The target, an ABC-type transport auxiliary lipoprotein component domain-containing protein, had this sequence: MTFHCRSLIVGLTLLLAACGSAERFAVSTPPVTEKVRIAFSSVEVRDVSLPSYAAADEIHLQAADGTLKSSSDVLWADAPERAVALELSRNLAQMTGRAIASEPWPFEAFPSARLELRFSDLVATSDGVFRTTGQYFVAVRDGGRERSGLFDLSVSFDPKGGPNAIAKARGQLILDLSRYIAVNGLK

The starting design, a 94-residue minibinder, had this one: LLTLLVLIFIAAFFAFVRRYRRRARRSPNRRRARRRAERQLRELYRASEEVLFQEYEREASGMSRRDRRRFLRRFQRLMFVFYRAYPFARNLIR

Here is the predicted structure of the unmutated complex.
């Protein structure tokens, strides 16, 4: 039973290299610099509905041929459906100065409106575009006019900037979406 | 009846969490199991909320304006408790 010492060292080194830890990328929200007046004194933001690939922990990148690629080592820091709702809530609160909160509603008085989003896609492409399409719904409690609308937005990012560039682009895209909804759905 | 329904749905949240925790020990993919459990609890929460509002509307439909205002405030307080129980149960899933 004779083992080569160098083979054991290489074997152990490979085991250490194979014991990779997943990296988690947090989305930082860009500063909100504009103010938007809205019709509602308060809005509850429901958790969003994302397609399966966008709701997953893994960060997906769409290749030129349309296939989605991901790695078990490259992850979102937070659950995307919850994270996007929190980002929307924060953005809208800063834009409007109104009582905006994600579900569950934290106050005793019920919200004036509820905002729900259903995404058809939310994906970064290999050529440097983070795009989203979907539909928003504004349910109004006190008999006011209920609203809905479609959105189709995108943000450019550096395709060579790795997962941090992708995460930054998502943050900007959700800010752009927040502005779009405030102007088109909440007025 | 609304108080009883709130208590039943809160109990259902914690019964679901207890069942999930027992089953999670046997799951090979804990991240996927956790995500699925979070979605299922959210669906239970939304379904429970809908039932509570439907029952509120049913009971309120025959009330005077004065009685409806008192009933609304009581319902708001019950829902405040209900809205606190859900995130507490959700945090136990992680």
């Amino acid at each position: 039973m004779t083992f080569h010492c160098r083979s054991l060292i290489v074997g152990l080194t490979l085991l250490l290299a194979a014991c990779g830890s997943a990296e988690r990328f947090a989305v930082s929200t860009p500063p909100v610099t504009e103010k938007v007046r809205i019709a509602f004194s308060s809005v509850e933001v429901r958790d969003v509905s994302l397609p399966s690939y966008a709701a997953a922990d893994e960060i997906h990148l769409q290749a030129a041929d349309g296939t989605l690629k991901s790695s078990s080592d490259v992850l979102w820091a937070d659950a995307p459906e919850r994270a996007v709702a929190l980002e929307l809530s924060r953005n809208l609160a800063q834009m409007t100065g109104r009582a905006i909160a994600s579900e569950p509603w934290p106050f005793e008085a019920f919200p004036s409106a509820r905002l729900e989003l259903r995404f058809s896609d939310l994906v970064a492409t290999s050529d440097g575009v983070f795009r989203t399409t979907g539909q928003y719904f504004v349910a109004v409690r006190d008999g006011g006019r209920e609203r809905s609308g479609l959105f189709d937005l995108s943000v450019s990012f550096d395709p060579k900037g790795g997962p941090n560039a992708i995460a930054k682009a998502r943050g900007q895209l959700i800010l752009d979406l927040s502005r779009y909804i405030a102007v088109n759905g909440l007025k | 009846l609304l108080t009883l329904l709130v208590l039943i749905f809160i109990a259902a949240f914690f019964a679901f969490v207890r069942r999930y925790r027992r089953r999670a020990r046997r799951s090979p993919n804990r991240r996927r199991a956790r995500r699925r459990a979070e979605r299922q609890l959210r669906e239970l929460y939304r379904a429970s909320e809908e039932v509570l509002f439907q029952e509120y509307e049913r009971e309120a439909s025959g009330m005077s304006r004065r009685d409806r205002r008192r009933f609304l405030r009581r319902f708001q307080r019950l829902m405040f408790v209900f809205y606190r129980a859900y995130p507490f149960a959700r945090n136990l899933i992680r």

The site lay mostly in the target's loops. The stretch from Glu103 to Phe110 offered proline and aromatic surfaces, met mainly by the binder's third helix. The binder's second helix faced charged ground, reaching the target's Asp47, Asp57, Glu81 and Glu103 with arginines, and the target's Arg46 and Arg114 with a glutamate. All structures and outcomes described here were computed, and none was measured.

The first mutant, Q76E, was predicted to bind about as tightly as the starting design. Gln76, in the binder's third helix, had rested against the target's Phe110. Glutamate, similar in size and shape, kept that contact, touched the target's Ala109 and formed a hydrogen bond to the Phe110 backbone. A few contacts faded elsewhere, which may have offset the gain, and the substitution was not kept.

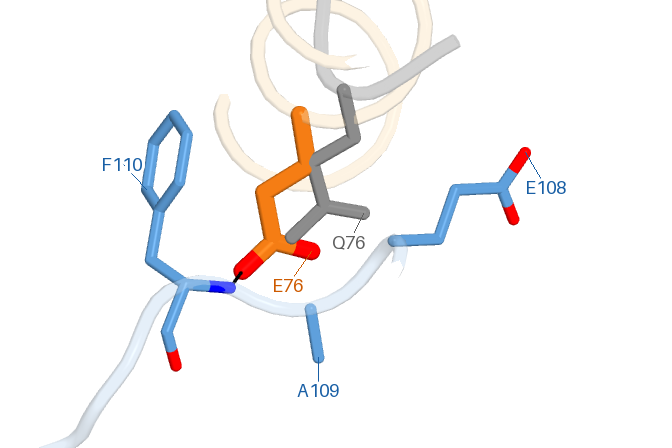
Q76E beside the target's Glu108, Ala109 and Phe110, with the old side chain gray, the new one orange and target residues blue. Each close-up shows one of several predicted models, with close polar atoms joined by dashes; the text goes by what most predictions agree on, which may be fewer bonds.

With F53W and F80D in place, the binder was expected to bind far worse. Its Phe53, in the second helix, had lain against the target's Phe110, and its Phe80, in the third, against Phe107 and Glu108. The mutant could not be placed reliably on the target. Tryptophan may have been too bulky, or aspartate may have traded a nonpolar surface for repulsion from Glu108, but the two effects could not be separated.

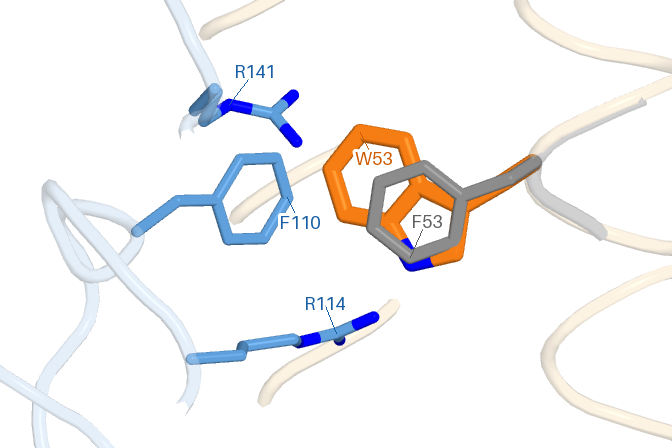
F53W, laid onto the earlier design's pose, near the target's Phe110, Arg114 and Arg141.

Engineered into the starting design, E49I and R77Q greatly loosened predicted binding. The binder's Glu49, in the second helix, had formed salt bridges with the target's Arg46 and Arg114, whereas its Arg77 had only grazed the target's Glu108. No dependable arrangement of the complex emerged. Isoleucine cannot pair with arginine's charge, making it the likelier cause, though R77Q may have contributed.

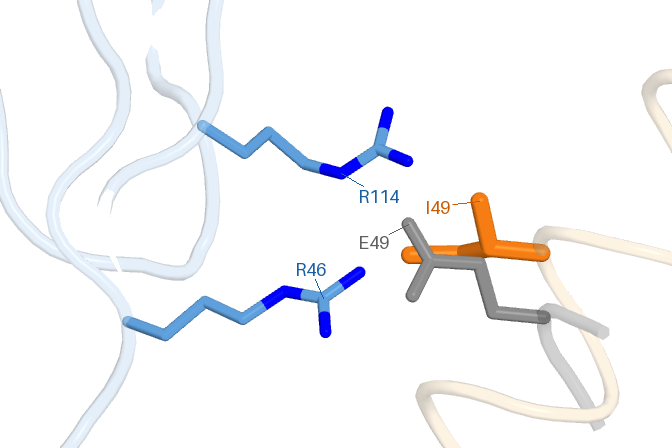
E49I with the target's Arg46 and Arg114.

P87H rendered the binder much less potent in the prediction. Pro87, in the binder's third helix, had sat against the target's Pro104, one small nonpolar ring on another. The larger, more polar histidine may have fitted poorly among the neighbors it had in this design, but the mutant's position was too uncertain to tell.

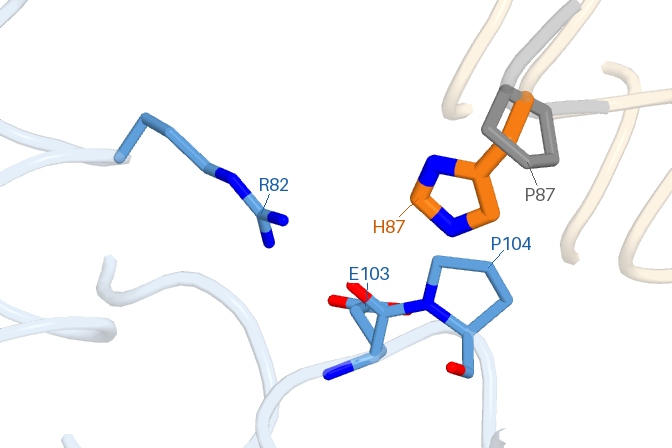
P87H, laid onto the earlier design's pose, near the target's Arg82, Glu103 and Pro104.

Computed affinity following E49V turned out lower, and no clear binding mode was found. This time the binder's Glu49 was changed alone. Valine is short and uncharged, so the loss of the salt bridges to the target's Arg46 and Arg114 was the natural explanation.

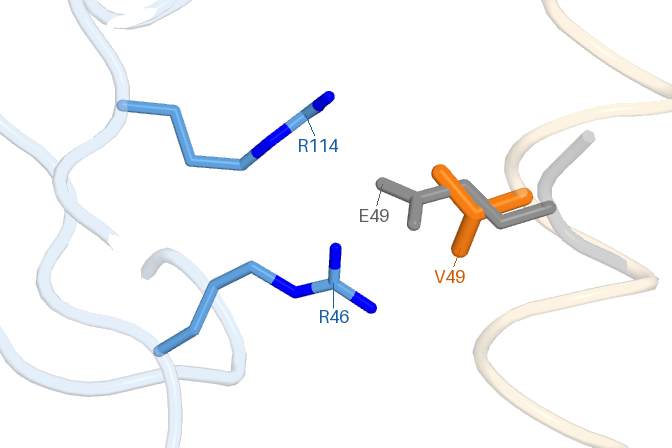
E49V with the target's Arg46 and Arg114.

The F75G mutant was modelled as binding far more loosely. Phe75, in the binder's third helix, had been part of the group surrounding the target's Phe110, and without it the binder found no well-defined position. Glycine removes the whole side chain and also tends to destabilize helices, so both packing and fold may have suffered.

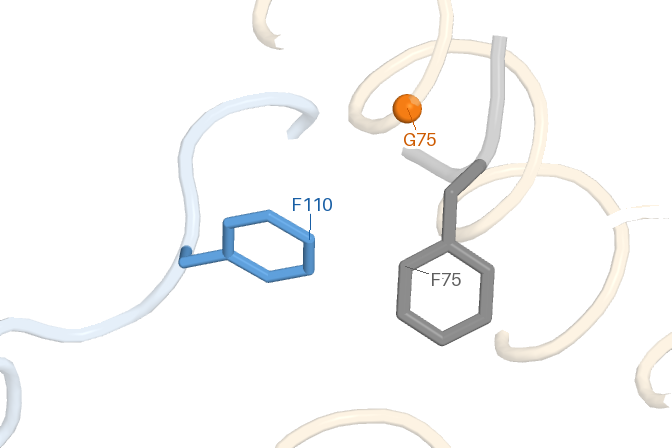
F75G next to the target's Phe110.

Carrying R84Q, the binder was expected to bind about the same. Its Arg84 had leaned on the target's Pro106 and donated a hydrogen bond to that residue's backbone, while the shorter glutamine merely brushed the target's Trp105. The arginine's contacts apparently added little, and the starting design remained the best so far.

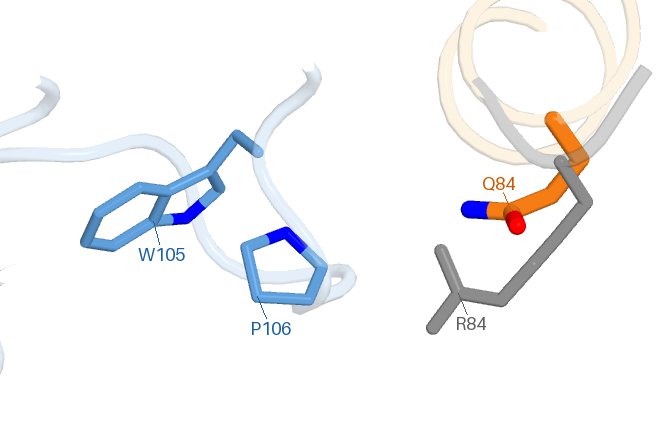
R84Q near the target's Trp105 and Pro106.

Introducing F53A loosened predicted binding and left the binder's placement in doubt. Alanine suits a helix well, but its methyl group cannot cover the target's Phe110 as the binder's Phe53 had. This suggested that the packing of the ring itself mattered.

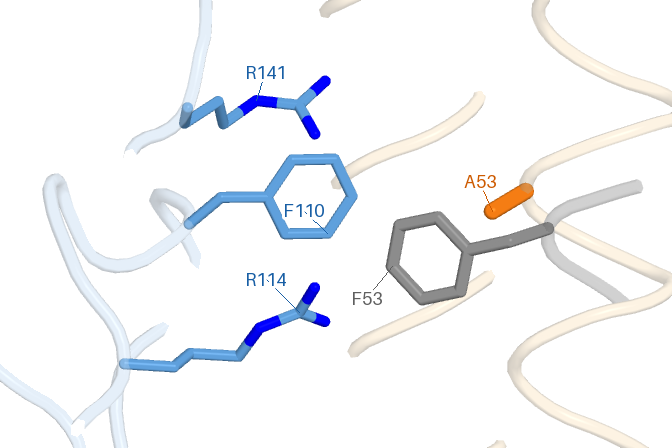
F53A near the target's Phe110, Arg114 and Arg141.

L7R made the binder more potent in the prediction. Position 7 lay in the binder's first helix, and neither leucine nor arginine touched the target consistently. Elsewhere, the binder's Arg31 settled against the target's Asp57, and its Tyr83 lost a hydrogen bond to the target's Arg114. These contacts did not explain the gain, although extra positive charge might suit a largely acidic site. L7R was carried forward, and later mutants included it.

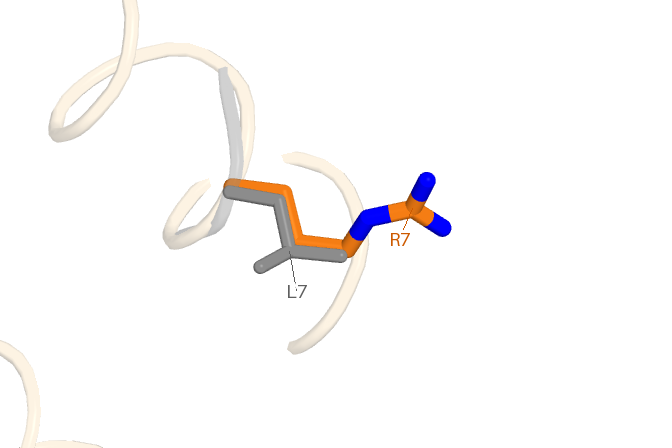
L7R, with no target residue close enough to be drawn.

Modelled affinity following R35E and L72M was lower than that of the best design so far. Arg35, in the binder's second helix, had formed a salt bridge with the target's Asp57 and touched Ala79. Glutamate instead put a negative charge beside Asp57. Methionine at binder position 72 preserved leucine's contact with the target's Phe110, so the charge reversal was the more probable cause, though it was not tested alone.

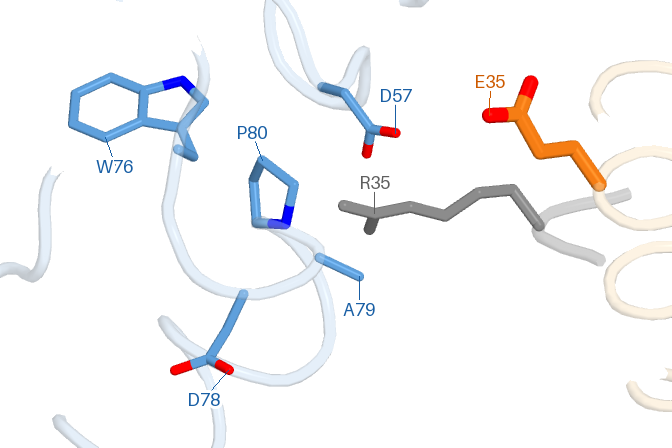
R35E among the target's Asp57, Trp76, Asp78, Ala79 and Pro80.

The mutant combining E49R and F80L was predicted to bind much more loosely, with no trustworthy model of the complex. The binder's Glu49 had sat near the target's Glu44, a like charge, but had bridged to Arg46 and Arg114, both of which an arginine should repel. Leucine at binder position 80 also offered less surface to the target's Phe107 and Glu108. Either substitution could have contributed.

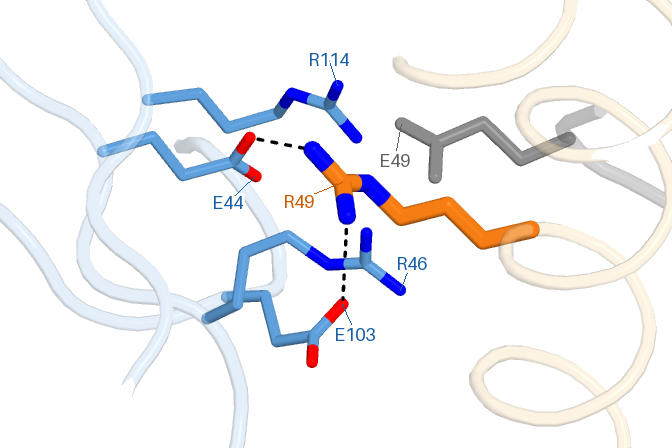
E49R near the target's Glu44, Arg46, Glu103 and Arg114.

With R31V and R35K in place, the binder was expected to bind worse. Both arginines had formed salt bridges with the target's Asp57. Valine made no lasting contact, and lysine, despite keeping the charge, only skimmed the target's Ala55. The binder's Arg42 also lost its bridge to the target's Glu81. Leaving Asp57 without a partner probably outweighed any relief from removing Arg31 from beside the target's Arg24.

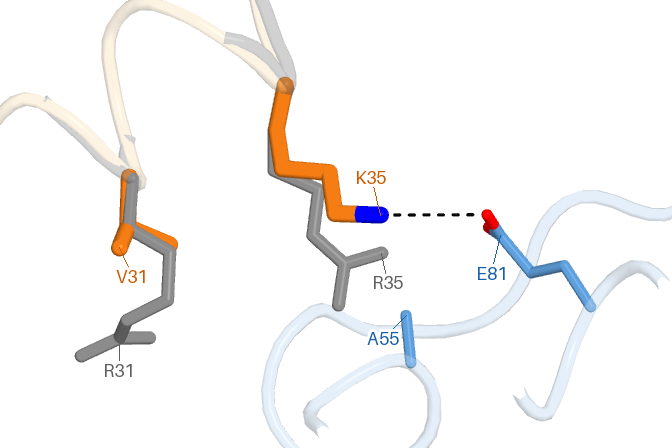
R35K and R31V, with the old binder laid onto the new pose, near the target's Ala55 and Glu81.

Engineered into the best design so far, E49N sharply weakened computed binding, and the complex could not be modelled with confidence. Asparagine can form hydrogen bonds, but it is neutral and shorter than glutamate. Polarity alone thus seemed insufficient for the target's Arg46 and Arg114, and every replacement at binder position 49 was consistent with a need for negative charge.

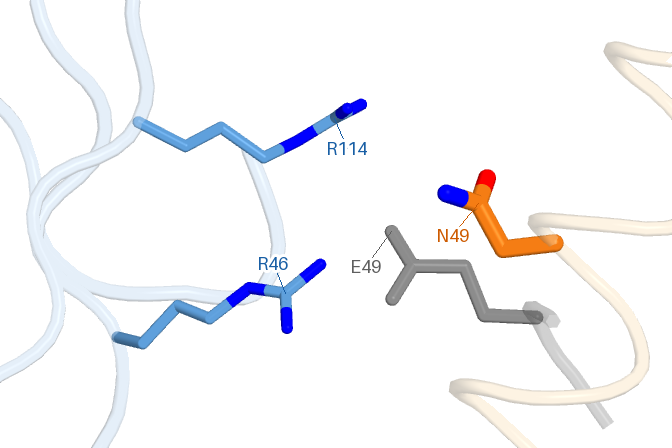
E49N with the target's Arg46 and Arg114.

M79V left the binder far less potent in the prediction. Met79, in its third helix, had lain against the target's Phe110. Valine still touched that ring, and Glu108 too, but the whole binder shifted. Its Glu49 and Glu50 gained salt bridges to the target's Arg141 and Arg114, respectively, and its Leu52 reached Phe110, while its Arg31 and Arg35 lost their bridges to Asp57. In this background, the shorter, branched side chain seemed to favor a different and poorer fit.

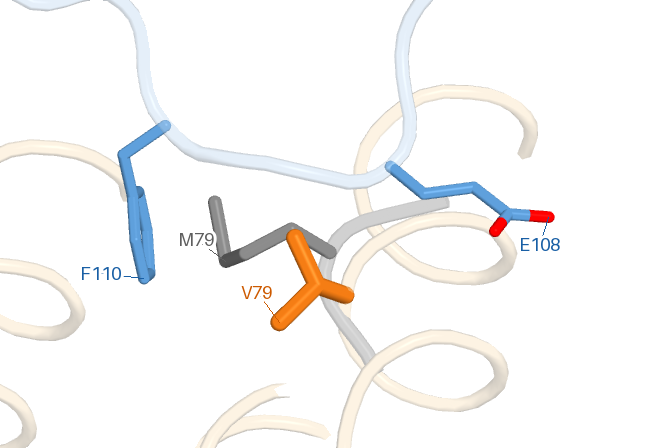
M79V, with the old binder laid onto the new pose, beside the target's Glu108 and Phe110.

Predicted affinity following Y83N turned out higher. Tyr83, in the binder's third helix, had rested on the target's Pro104. Asparagine kept that contact and added a hydrogen bond to the backbone of the target's Trp105. The binder's Phe80 also reached the target's Pro106, and its Arg32 formed a salt bridge with Glu58. A smaller polar side chain may have let the helix sit more snugly along the loop. Y83N joined L7R in the best design so far.

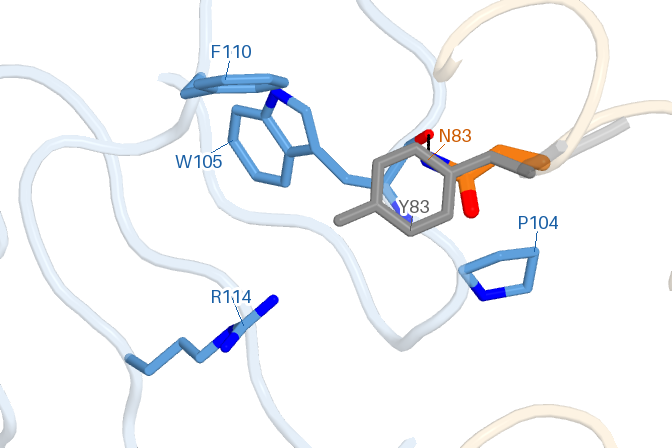
Y83N near the target's Pro104, Trp105, Phe110 and Arg114.

The mutant with R35H and N83Q was modelled as binding much like the best design so far. Histidine replaced the salt bridge to the target's Asp57 with a hydrogen bond, and the binder's Arg34 supplied a new bridge to that residue. The binder's Arg31 took over from Arg32 at the target's Glu58. Glutamine stayed on the target's Pro104 but lost the bond to Trp105, suggesting that this bond was dispensable or compensated for. Neither substitution was kept.

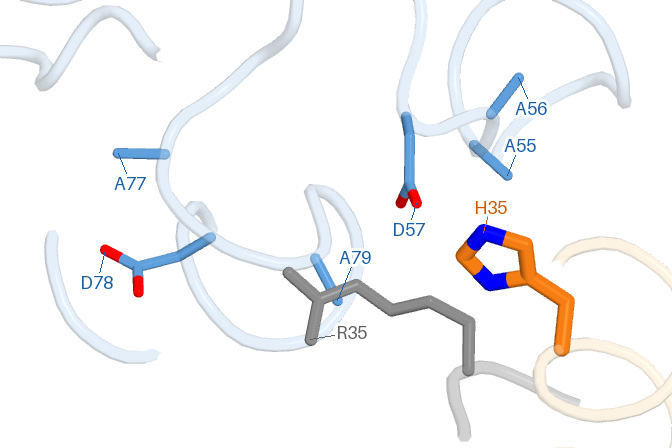
R35H beside the target's Ala55 to Asp57 and Ala77 to Ala79.

With M79V and P87H in place, the binder was expected to bind better than the best design so far. Valine kept methionine's contact with the target's Phe110, while histidine touched Pro104 more lightly than proline had. The binder's Tyr45 gained contact with the target's Glu103, and its Arg90 gained a salt bridge to Asp47 and a hydrogen bond to the Glu103 backbone. Each substitution alone had greatly lowered predicted affinity in designs that still had Tyr83. Their effects therefore seemed to depend on each other, on Asn83, or on both, and neither could take the credit alone. Both were kept.

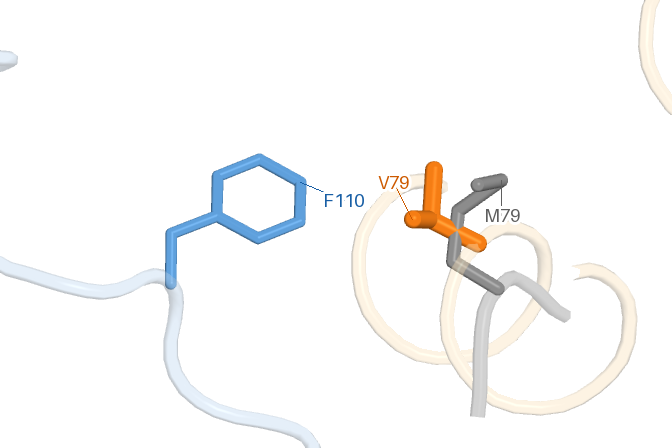
M79V next to the target's Phe110.

The best design overall thus carried L7R, M79V, Y83N and P87H. It was predicted to bind far better than the starting design, with a confidently modelled interface, and its sequence was: LLTLLVRIFIAAFFAFVRRYRRRARRSPNRRRARRRAERQLRELYRASEEVLFQEYEREASGMSRRDRRRFLRRFQRLVFVFNRAYHFARNLIR

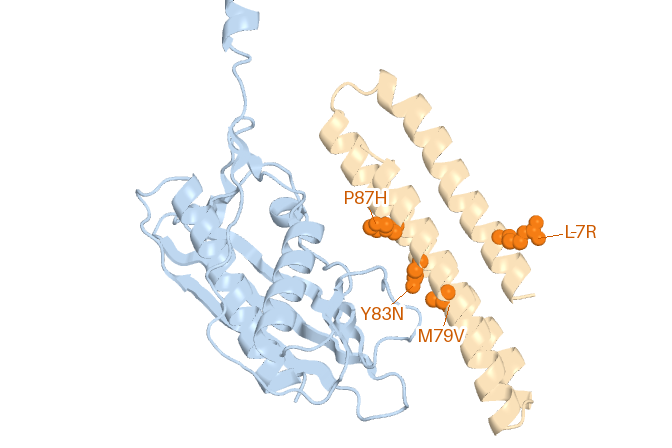
The whole final complex, with the target pale blue, the binder pale orange and the side chains that differ from the start as orange spheres.

Taken together, the predictions favored a largely nonpolar cradle for the target's Phe110, built from binder positions 53, 72, 75, 76 and 79. Phenylalanine was preferred at 53 and 75, position 76 accepted glutamine or glutamate, and the choice of methionine or valine at 79 depended on context. Along the same target loop, the binder's Phe80 covered Pro106 to Glu108, though it was never changed alone. Asparagine was favored over tyrosine at binder position 83, facing the target's Pro104 and Trp105, while position 84 tolerated the loss of its arginine.

On the charged side, the predictions favored glutamate at binder position 49, facing the target's Arg46 and Arg114. They also favored basic or hydrogen-bonding partners for the target's Asp57, supplied by the binder's Arg31 and Arg35, while its Arg32, Arg42, Arg46 and Arg90 met the other acidic residues. They argued against neutralizing or reversing Glu49, placing an acid beside Asp57 or leaving it unpartnered, stripping the aromatic rings from around Phe110, and judging a substitution at binder position 79 or 87 apart from its neighbors.